# Side-chain swaps in a nanobody against a YodL-like protein

The target is a YodL-like protein from Falsibacillus pallidus.

Target sequence: MALMEKLKIRRALEKEMDLTLFQTPEYGQEKGYSQVYRTIISSRSHEEALNYLFKKFSVPDLMPKEFEGRFMGTGDIVLIDEYRGGQHYFQLKSGGWKKINRVHLR

Starting nanobody, numbered sequentially: QVQLVESGGGLVQAGGSLRLSCAASGSTISSLTMGWYRQAPGKQRDFLAVIRIGGDTSYADSVKGRFTISRDNAKNTAYLQMNSLKVEDTAVYYCAARTFTPLPRKYWGQGTQVTVSS

Computed backbone of the complex, before any changes:
């Protein structure tokens, strides 16, 4: 398989994903979530998209200077909107991301 | 409804210092992200500094090392300490607050004039 065909296959596996980060004002709160960041990326998987946000909001040098939320932590929620592929909600737990029902976004 | 009132502006000589205050009402500032911005005549409103709910801060490169944002939760007031002032710091300074509601809102004060003379 020629290199150009392999590159086309890899790009075909990427999906456009609309990502929204939700945070409570303080760590440990179970309600009061607010949208603090939204971006659209091309990603091959939910795991890749979640890692993108985790790095961006866990590494001081990568965080936007005018970002109005806090460092990402346990309890934060990410919505991945794949348009026709639906909406998928994930919450950060001590062991990683857990898929959740949108009713937990209170 | 959050209301913000800036104070502490005025005329100051270059090299001098000034502390701006932003008194908040309608919400506890410990549950808000607070920021400072400025607008010189004929220019866009520029970001200066932010203090986030967890206490982390960030600054625009043009003021880093000279300006310090802080807050006093007991007085429900945010501050901007401005040192080593330059003539180009002349502007109207605005306090901003961002709420953490499902539909977040950003509130602005009316501004306080800072004029730096040579």
């Amino acid at each position: 398989m020629a290199l150009m065909e392999k590159l086309k296959i890899r790009r075909a596996l990427e999906k456009e994903m609309d990502l929204t980060l939700f945070q409570t004002p303080e760590y440990g709160q179970e309600k009061g979530y607010s949208q603090v960041y939204r971006t659209i990326i091309s990603s091959r998987s939910h795991e890749e998209a979640l890692n993108y946000l985790f790095k961006k909001f866990s590494v001081p040098d990568l965080m936007p200077k005018e970002f109005e939320g806090r460092f990402m932590g346990t309890g934060d929620i990410v919505l991945i909107d794949e348009y026709r592929g639906g909406q998928h909600y994930f919450q950060l737990k001590s062991g990683g991301w857990k898929k959740i029902n949108r009713v937990h976004l209170r | 409804q959050v209301q913000l009132v800036e104070s502490g502006g005025g005329l100051v000589q270059a090299g001098g210092s000034l502390r701006l205050s932003c008194a908040a009402s309608g919400s506890t500032i410990s549950s808000l992200t607070m920021g400072w911005y400025r607008q010189a005549p004929g220019k866009q409103r520029d970001f200066l500094a932010v203090i986030r709910i967890g206490g982390d801060t960030s600054y625009a490169d043009s003021v880093k090392g000279r300006f310090t944002i802080s807050r006093d939760n007991a007085k429900n007031t945010a501050y901007l300490q401005m040192n080593s002032l330059k003539v180009e710091d002349t502007a109207v300074y605005y306090c901003a607050a961002r709420t953490f509601t499902p539909l977040p809102r950003k509130y602005w004060g009316q501004g306080t004039q800072v004029t730096v003379s040579s």

All structures and binding outcomes here are predicted, not measured.

## Trial 1: p.Thr33Ser/p.Ile53Leu/p.Thr101Gly

Problem: How does one swap in each CDR affect the starting design?

Solution: Predicted binding is stronger, and all three swaps carry forward. Ser33 hydrogen-bonds to target Glu68 itself, where threonine bonded to its backbone. Leu53 keeps isoleucine's contact with target Pro25, adds Gly69 and forms a backbone-to-backbone hydrogen bond with Glu68. Gly101 retains the backbone bond to target Ser34. Some contacts elsewhere are lost, and no single swap can be credited.

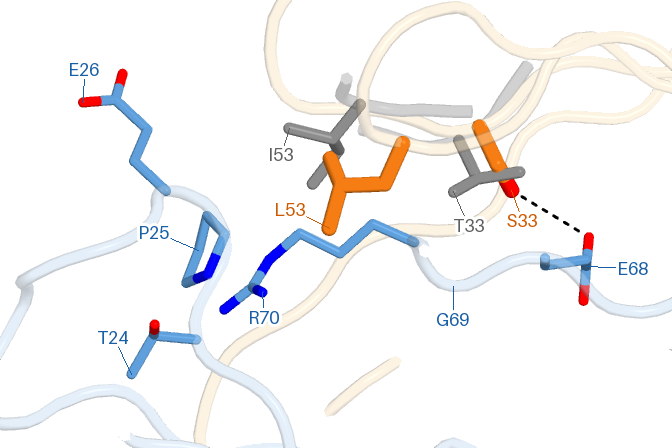
Binder p.Thr33Ser/p.Ile53Leu near target Pro25, Glu68 and Gly69, with old side chains gray, new ones orange and target residues blue. These views use one predicted model apiece and draw its polar contacts as dashes; a bond that most other predictions lack is treated as absent in the text.

## Trial 2: p.Ser33Tyr/p.Leu53Gly/p.Arg98Lys

Problem: What follows from adding a ring, removing a side chain and exchanging positive residues?

Solution: Predicted binding is much weaker than for the best design so far, with no reliable pose. All three original residues touch target Glu68, Arg98 through a salt bridge, so the swaps may jointly disrupt its surroundings.

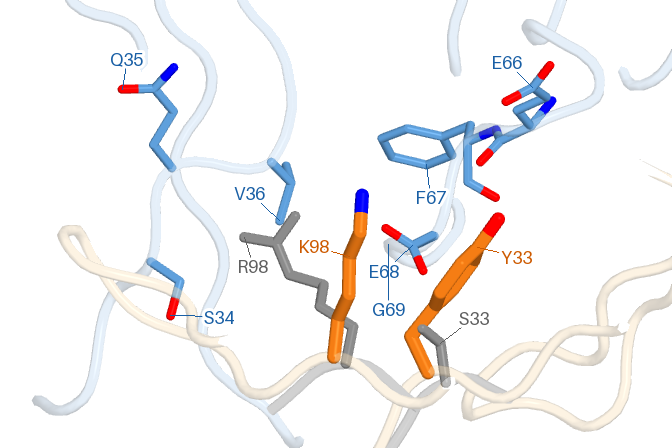
Binder p.Ser33Tyr/p.Arg98Lys overlaid on the earlier pose, near target Gln35 and Glu68.

## Trial 3: p.Ser58Glu/p.Tyr59Glu/p.Phe100Ser

Problem: How do two glutamates in CDR2 and a serine in CDR3 fare?

Solution: They are expected to hurt badly, and the placement becomes uncertain. Binder Phe100 lies against target Ser34, Val36, Glu68 and Gly69, a surface serine is probably too small to cover. Replacing binder Ser58 may also disturb its bond to the target Lys65 backbone.

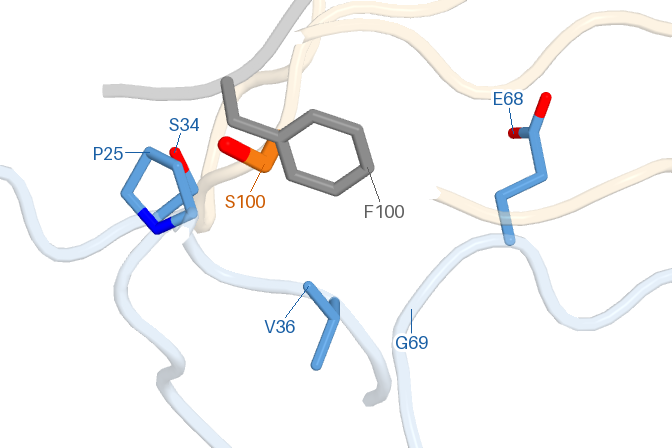
Binder p.Phe100Ser overlaid on the earlier pose, near target Ser34, Val36 and Glu68.

## Trial 4: p.Val50Ile/p.Asp56Phe/p.Pro104Leu

Problem: What does extra hydrophobic bulk in CDR2 and CDR3 do?

Solution: Predicted binding is far weaker, and no dependable complex emerges. Binder Asp56 rests on target Phe71, while binder Val50 and Pro104 only graze the target. Crowding is possible, but these contacts do not identify the cause.

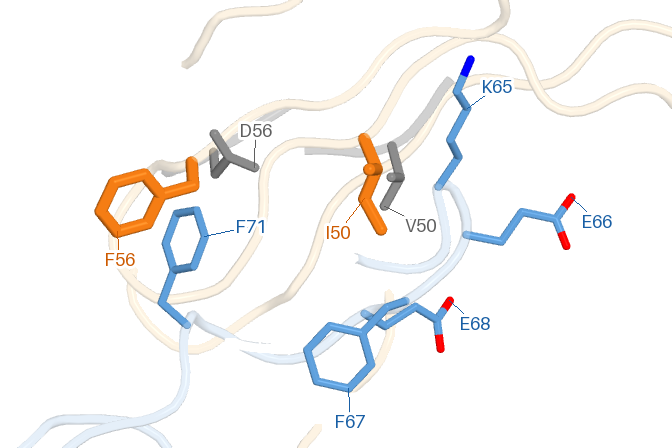
Binder p.Val50Ile/p.Asp56Phe near target Lys65, Phe67 and Phe71.

## Trial 5: p.Gly101Arg/p.Pro102Asp

Problem: What happens with neighboring opposite charges in CDR3?

Solution: The pair is expected to hurt greatly. Arg101 loses glycine's backbone bond to target Ser34, although binder Phe100 gains one. Asp102 makes no steady contact, and binder Arg98 loses its bond to the target Gln35 backbone. Replacing flexible glycine and rigid proline plausibly reshapes the loop.

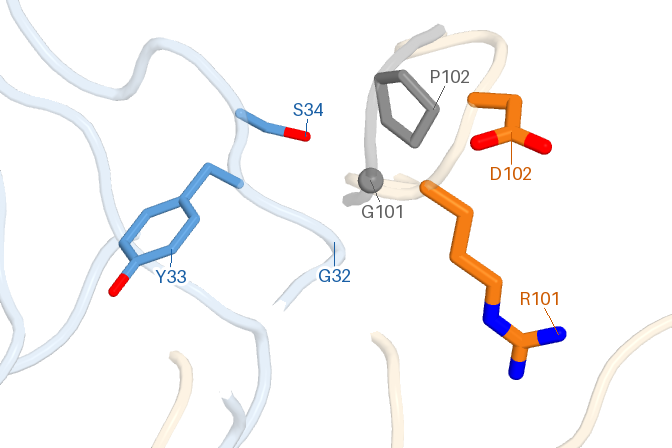
Binder p.Gly101Arg/p.Pro102Asp near target Gly32, Tyr33 and Ser34.

## Trial 6: p.Phe100Trp

Problem: How does a larger aromatic ring in CDR3 compare?

Solution: Predicted binding is weaker. Tryptophan newly reaches target Gln23, Thr24 and Pro25 but leaves Glu68. Meanwhile, binder Arg52 loses its packing on target Met63 and Phe67 and its bond to the Pro64 backbone. The ring may shift the binder, buying contacts at CDR2's expense.

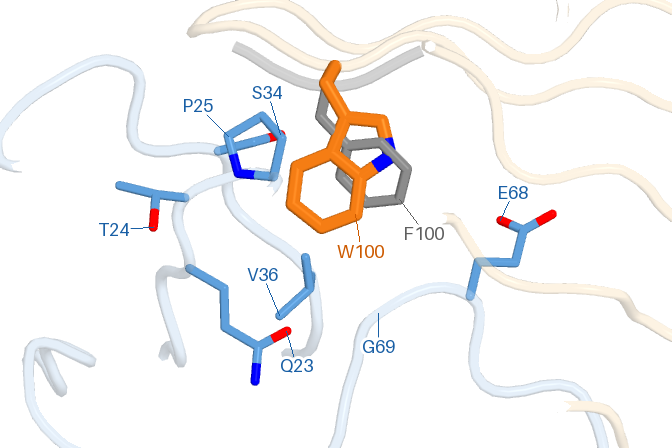
Binder p.Phe100Trp near target Gln23, Pro25 and Val36.

## Trial 7: p.Leu53Ser/p.Phe100Trp/p.Gly101Thr

Problem: What if tryptophan comes with serine at 53 and the original threonine at 101?

Solution: This combination is expected to hurt severely, leaving the binding mode unresolved. Serine probably cannot reproduce leucine's packing on target Pro25 and Gly69. Tryptophan alone does less predicted damage, suggesting that one or both companion swaps contribute.

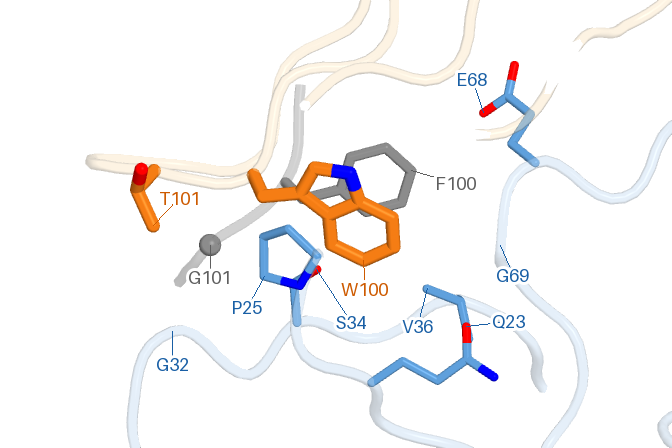
Binder p.Phe100Trp/p.Gly101Thr near target Pro25, Ser34 and Val36.

## Trial 8: p.Pro104Asp

Problem: What does exchanging this CDR3 proline for an acid do?

Solution: The swap is expected to help and joins the best design so far. Proline only brushes target Ser34, whereas aspartate packs against it and forms a hydrogen bond. A carboxylate is a good partner for a serine hydroxyl, which may outweigh binder Arg52 losing its bond to the target Lys65 backbone.

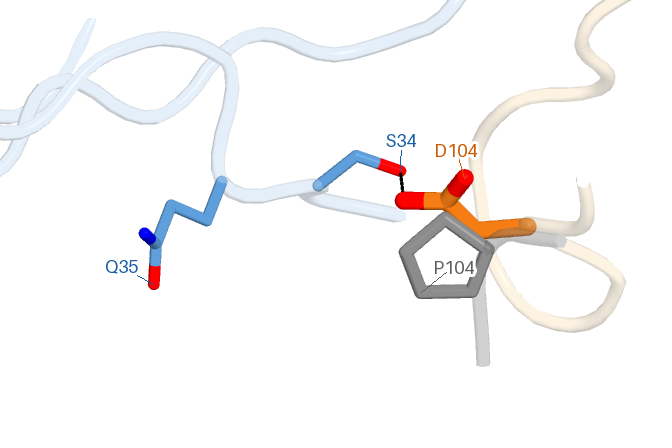
Binder p.Pro104Asp near target Ser34 and Gln35.

## Trial 9: p.Asp56Val/p.Tyr59Asn

Problem: How do valine and asparagine fare together in CDR2?

Solution: Predicted binding is stronger, so both stay. Val56 sits against target Phe71 as aspartate did, and a compact nonpolar group plausibly suits that ring better than a charge. Asn59, like tyrosine, scarcely reaches target Lys65. Binder Ser58 and Asp104 lose some packing but keep their hydrogen bonds. Neither swap is tested alone.

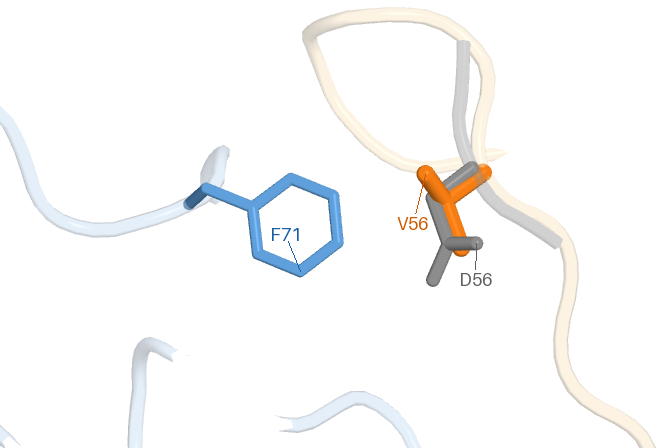
Binder p.Asp56Val beside target Phe71.

## Trial 10: p.Ser33Asn

Problem: What does an amide in place of this CDR1 hydroxyl do?

Solution: Predicted binding is much weaker, with no trustworthy pose. In the best design so far, Ser33 simply packs against target Glu68. Serine and threonine both fit here, so the site may lack room for asparagine's longer reach.

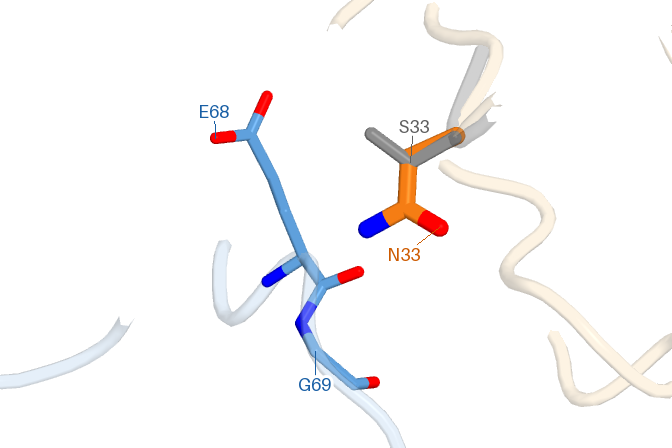
Binder p.Ser33Asn overlaid on the earlier pose, near target Glu68 and Gly69.

## Trial 11: p.Arg52Ile

Problem: How does a branched hydrophobic residue compare with this CDR2 arginine?

Solution: It is expected to hurt greatly, and the binder cannot be placed reliably. Arg52 lies against target Met63, Phe67 and Glu68 and hydrogen-bonds to the backbones of Pro64 and Phe67. Isoleucine lacks both its length and its side-chain hydrogen-bond donors, which likely explains the loss.

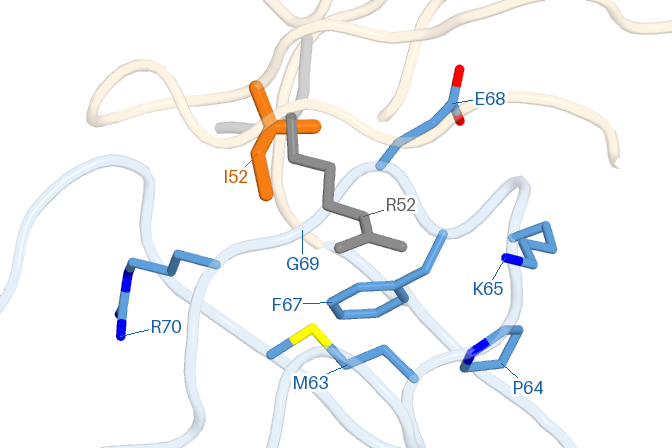
Binder p.Arg52Ile overlaid on the earlier pose, near target Met63, Pro64 and Phe67.

## Trial 12: p.Leu53Phe/p.Ser58Trp/p.Lys106Asp

Problem: What comes of two CDR2 aromatics and a CDR3 charge reversal?

Solution: Predicted binding is far weaker, and the pose is uncertain. Binder Lys106 forms a salt bridge with target Glu68, which aspartate would tend to repel. The rings could also crowd the target near Pro25 and Lys65. These effects cannot be separated.

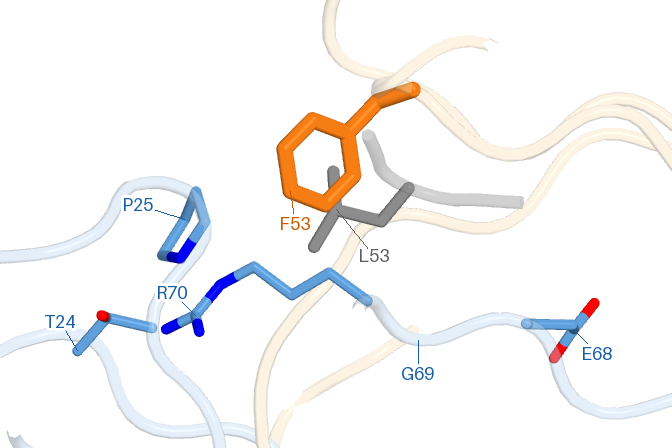
Binder p.Leu53Phe overlaid on the earlier pose, near target Pro25, Gly69 and Arg70.

## Trial 13: p.Leu53Tyr

Problem: What does tyrosine alone do at this CDR2 position?

Solution: It is expected to hurt badly, yielding no convincing complex. Leu53 nestles against target Pro25, Gly69 and Arg70 while its backbone bonds to that of Glu68. A long, rigid ring may not fit without pulling those backbones apart.

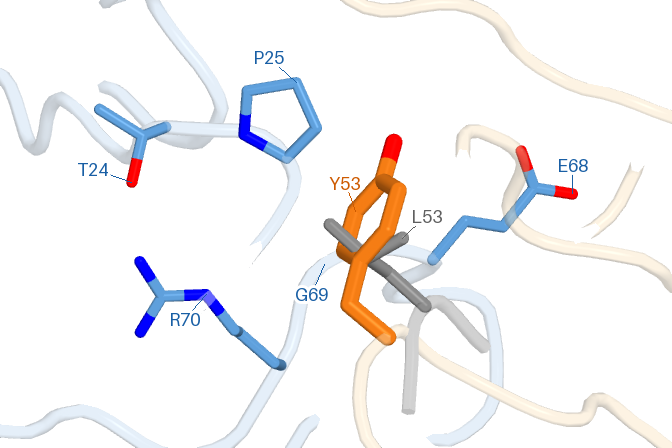
Binder p.Leu53Tyr near target Pro25, Glu68, Gly69 and Arg70.

## Trial 14: p.Ser58Arg

Problem: How does a long, positive side chain fare here in CDR2?

Solution: Predicted binding is weaker. Arg58 packs against target Lys65 but loses serine's hydrogen bond to its backbone, though binder Arg52 gains one. A short hydroxyl seems better suited to reaching that backbone, and arginine also brings like charges together.

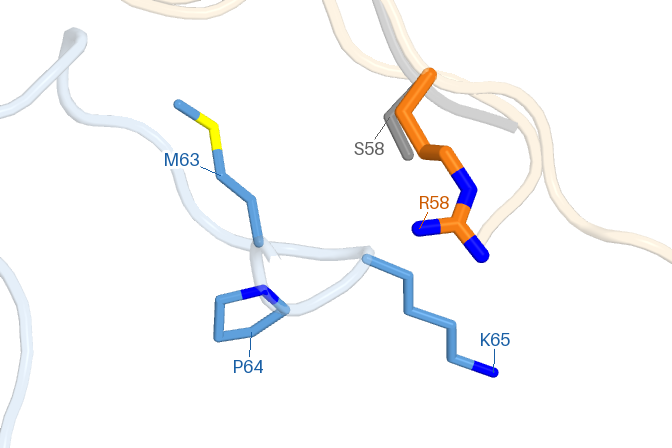
Binder p.Ser58Arg near target Met63, Pro64 and Lys65.

## Trial 15: p.Leu53Asn/p.Gly101Leu

Problem: What follows from a polar residue at 53 and a hydrophobic one at 101?

Solution: Together they are expected to hurt severely, and no reliable placement remains. Asparagine is near leucine's size but may suit target Pro25 poorly. Leu101 could disturb the backbone bond that glycine makes to target Ser34. Either or both may be responsible.

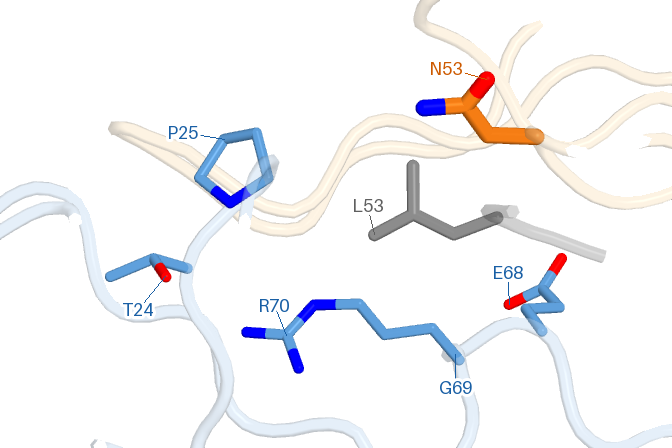
Binder p.Leu53Asn overlaid on the earlier pose, near target Pro25, Gly69 and Arg70.

## Trial 16: p.Arg98Tyr/p.Pro102Phe/p.Asp104Ser

Problem: How does CDR3 respond to two aromatics and a serine?

Solution: Predicted binding is much weaker, without a dependable pose. Tyrosine cannot replace Arg98's salt bridge to target Glu68. The swaps also put at risk Arg98's bond to the target Gln35 backbone, Pro102's packing on target Gly32 and Asp104's bond to target Ser34. Their individual shares are unknown.

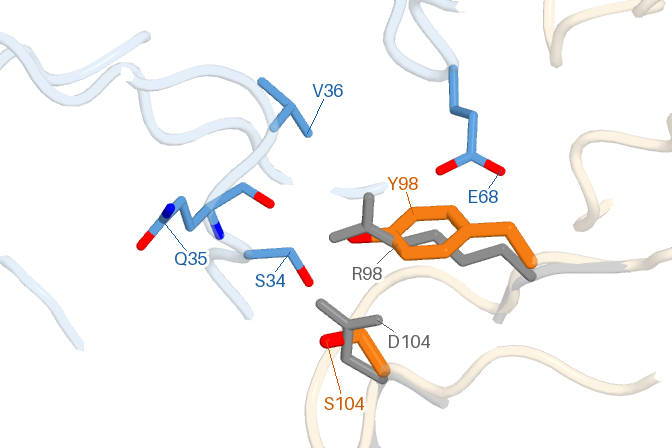
Binder p.Arg98Tyr/p.Asp104Ser overlaid on the earlier pose, near target Ser34, Gln35 and Glu68.

## The resulting design

The overall best comes from trial 9 and carries p.Thr33Ser/p.Ile53Leu/p.Asp56Val/p.Tyr59Asn/p.Thr101Gly/p.Pro104Asp. Its predicted binding is far stronger than the starting design's, and its interface is modelled with confidence.

Final sequence: QVQLVESGGGLVQAGGSLRLSCAASGSTISSLSMGWYRQAPGKQRDFLAVIRLGGVTSNADSVKGRFTISRDNAKNTAYLQMNSLKVEDTAVYYCAARTFGPLDRKYWGQGTQVTVSS

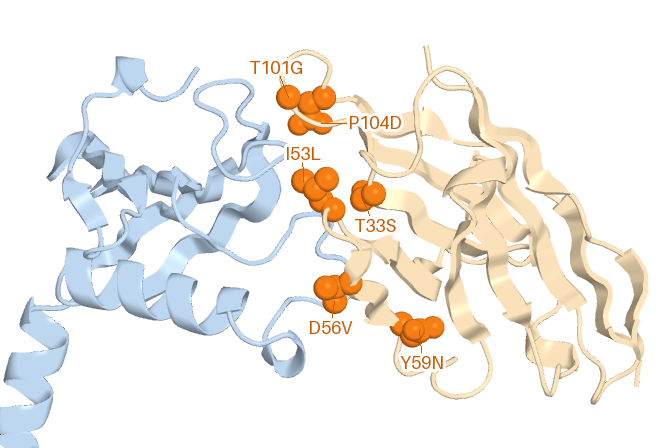
The final complex, with the target pale blue, the binder pale orange and side chains that differ from the start as orange spheres.

## What this target wants

The predictions favor a binder that surrounds target Glu68, with positive Arg98 and Lys106 forming salt bridges and a small Ser33 alongside. Along the same target loop, they favor binder Arg52 and Ser58 for hydrogen bonds to the backbone. The binder's framework residues Phe47 and Asp61, never varied, add packing and a salt bridge at target Lys65.

Moderately sized nonpolar binder residues are preferred for packing: Leu53 at target Pro25, Phe100 at target Val36 and probably Val56 at target Phe71. Target Ser34 takes hydrogen bonds from binder Asp104 and the Gly101 backbone.

The clearest swaps to avoid, each predicted to hurt alone, are asparagine at binder position 33, isoleucine at 52, tyrosine at 53, arginine at 58 and tryptophan at 100. Combinations that replace Arg98, Gly101 or Lys106 also look unfavorable, though the blame there is less certain.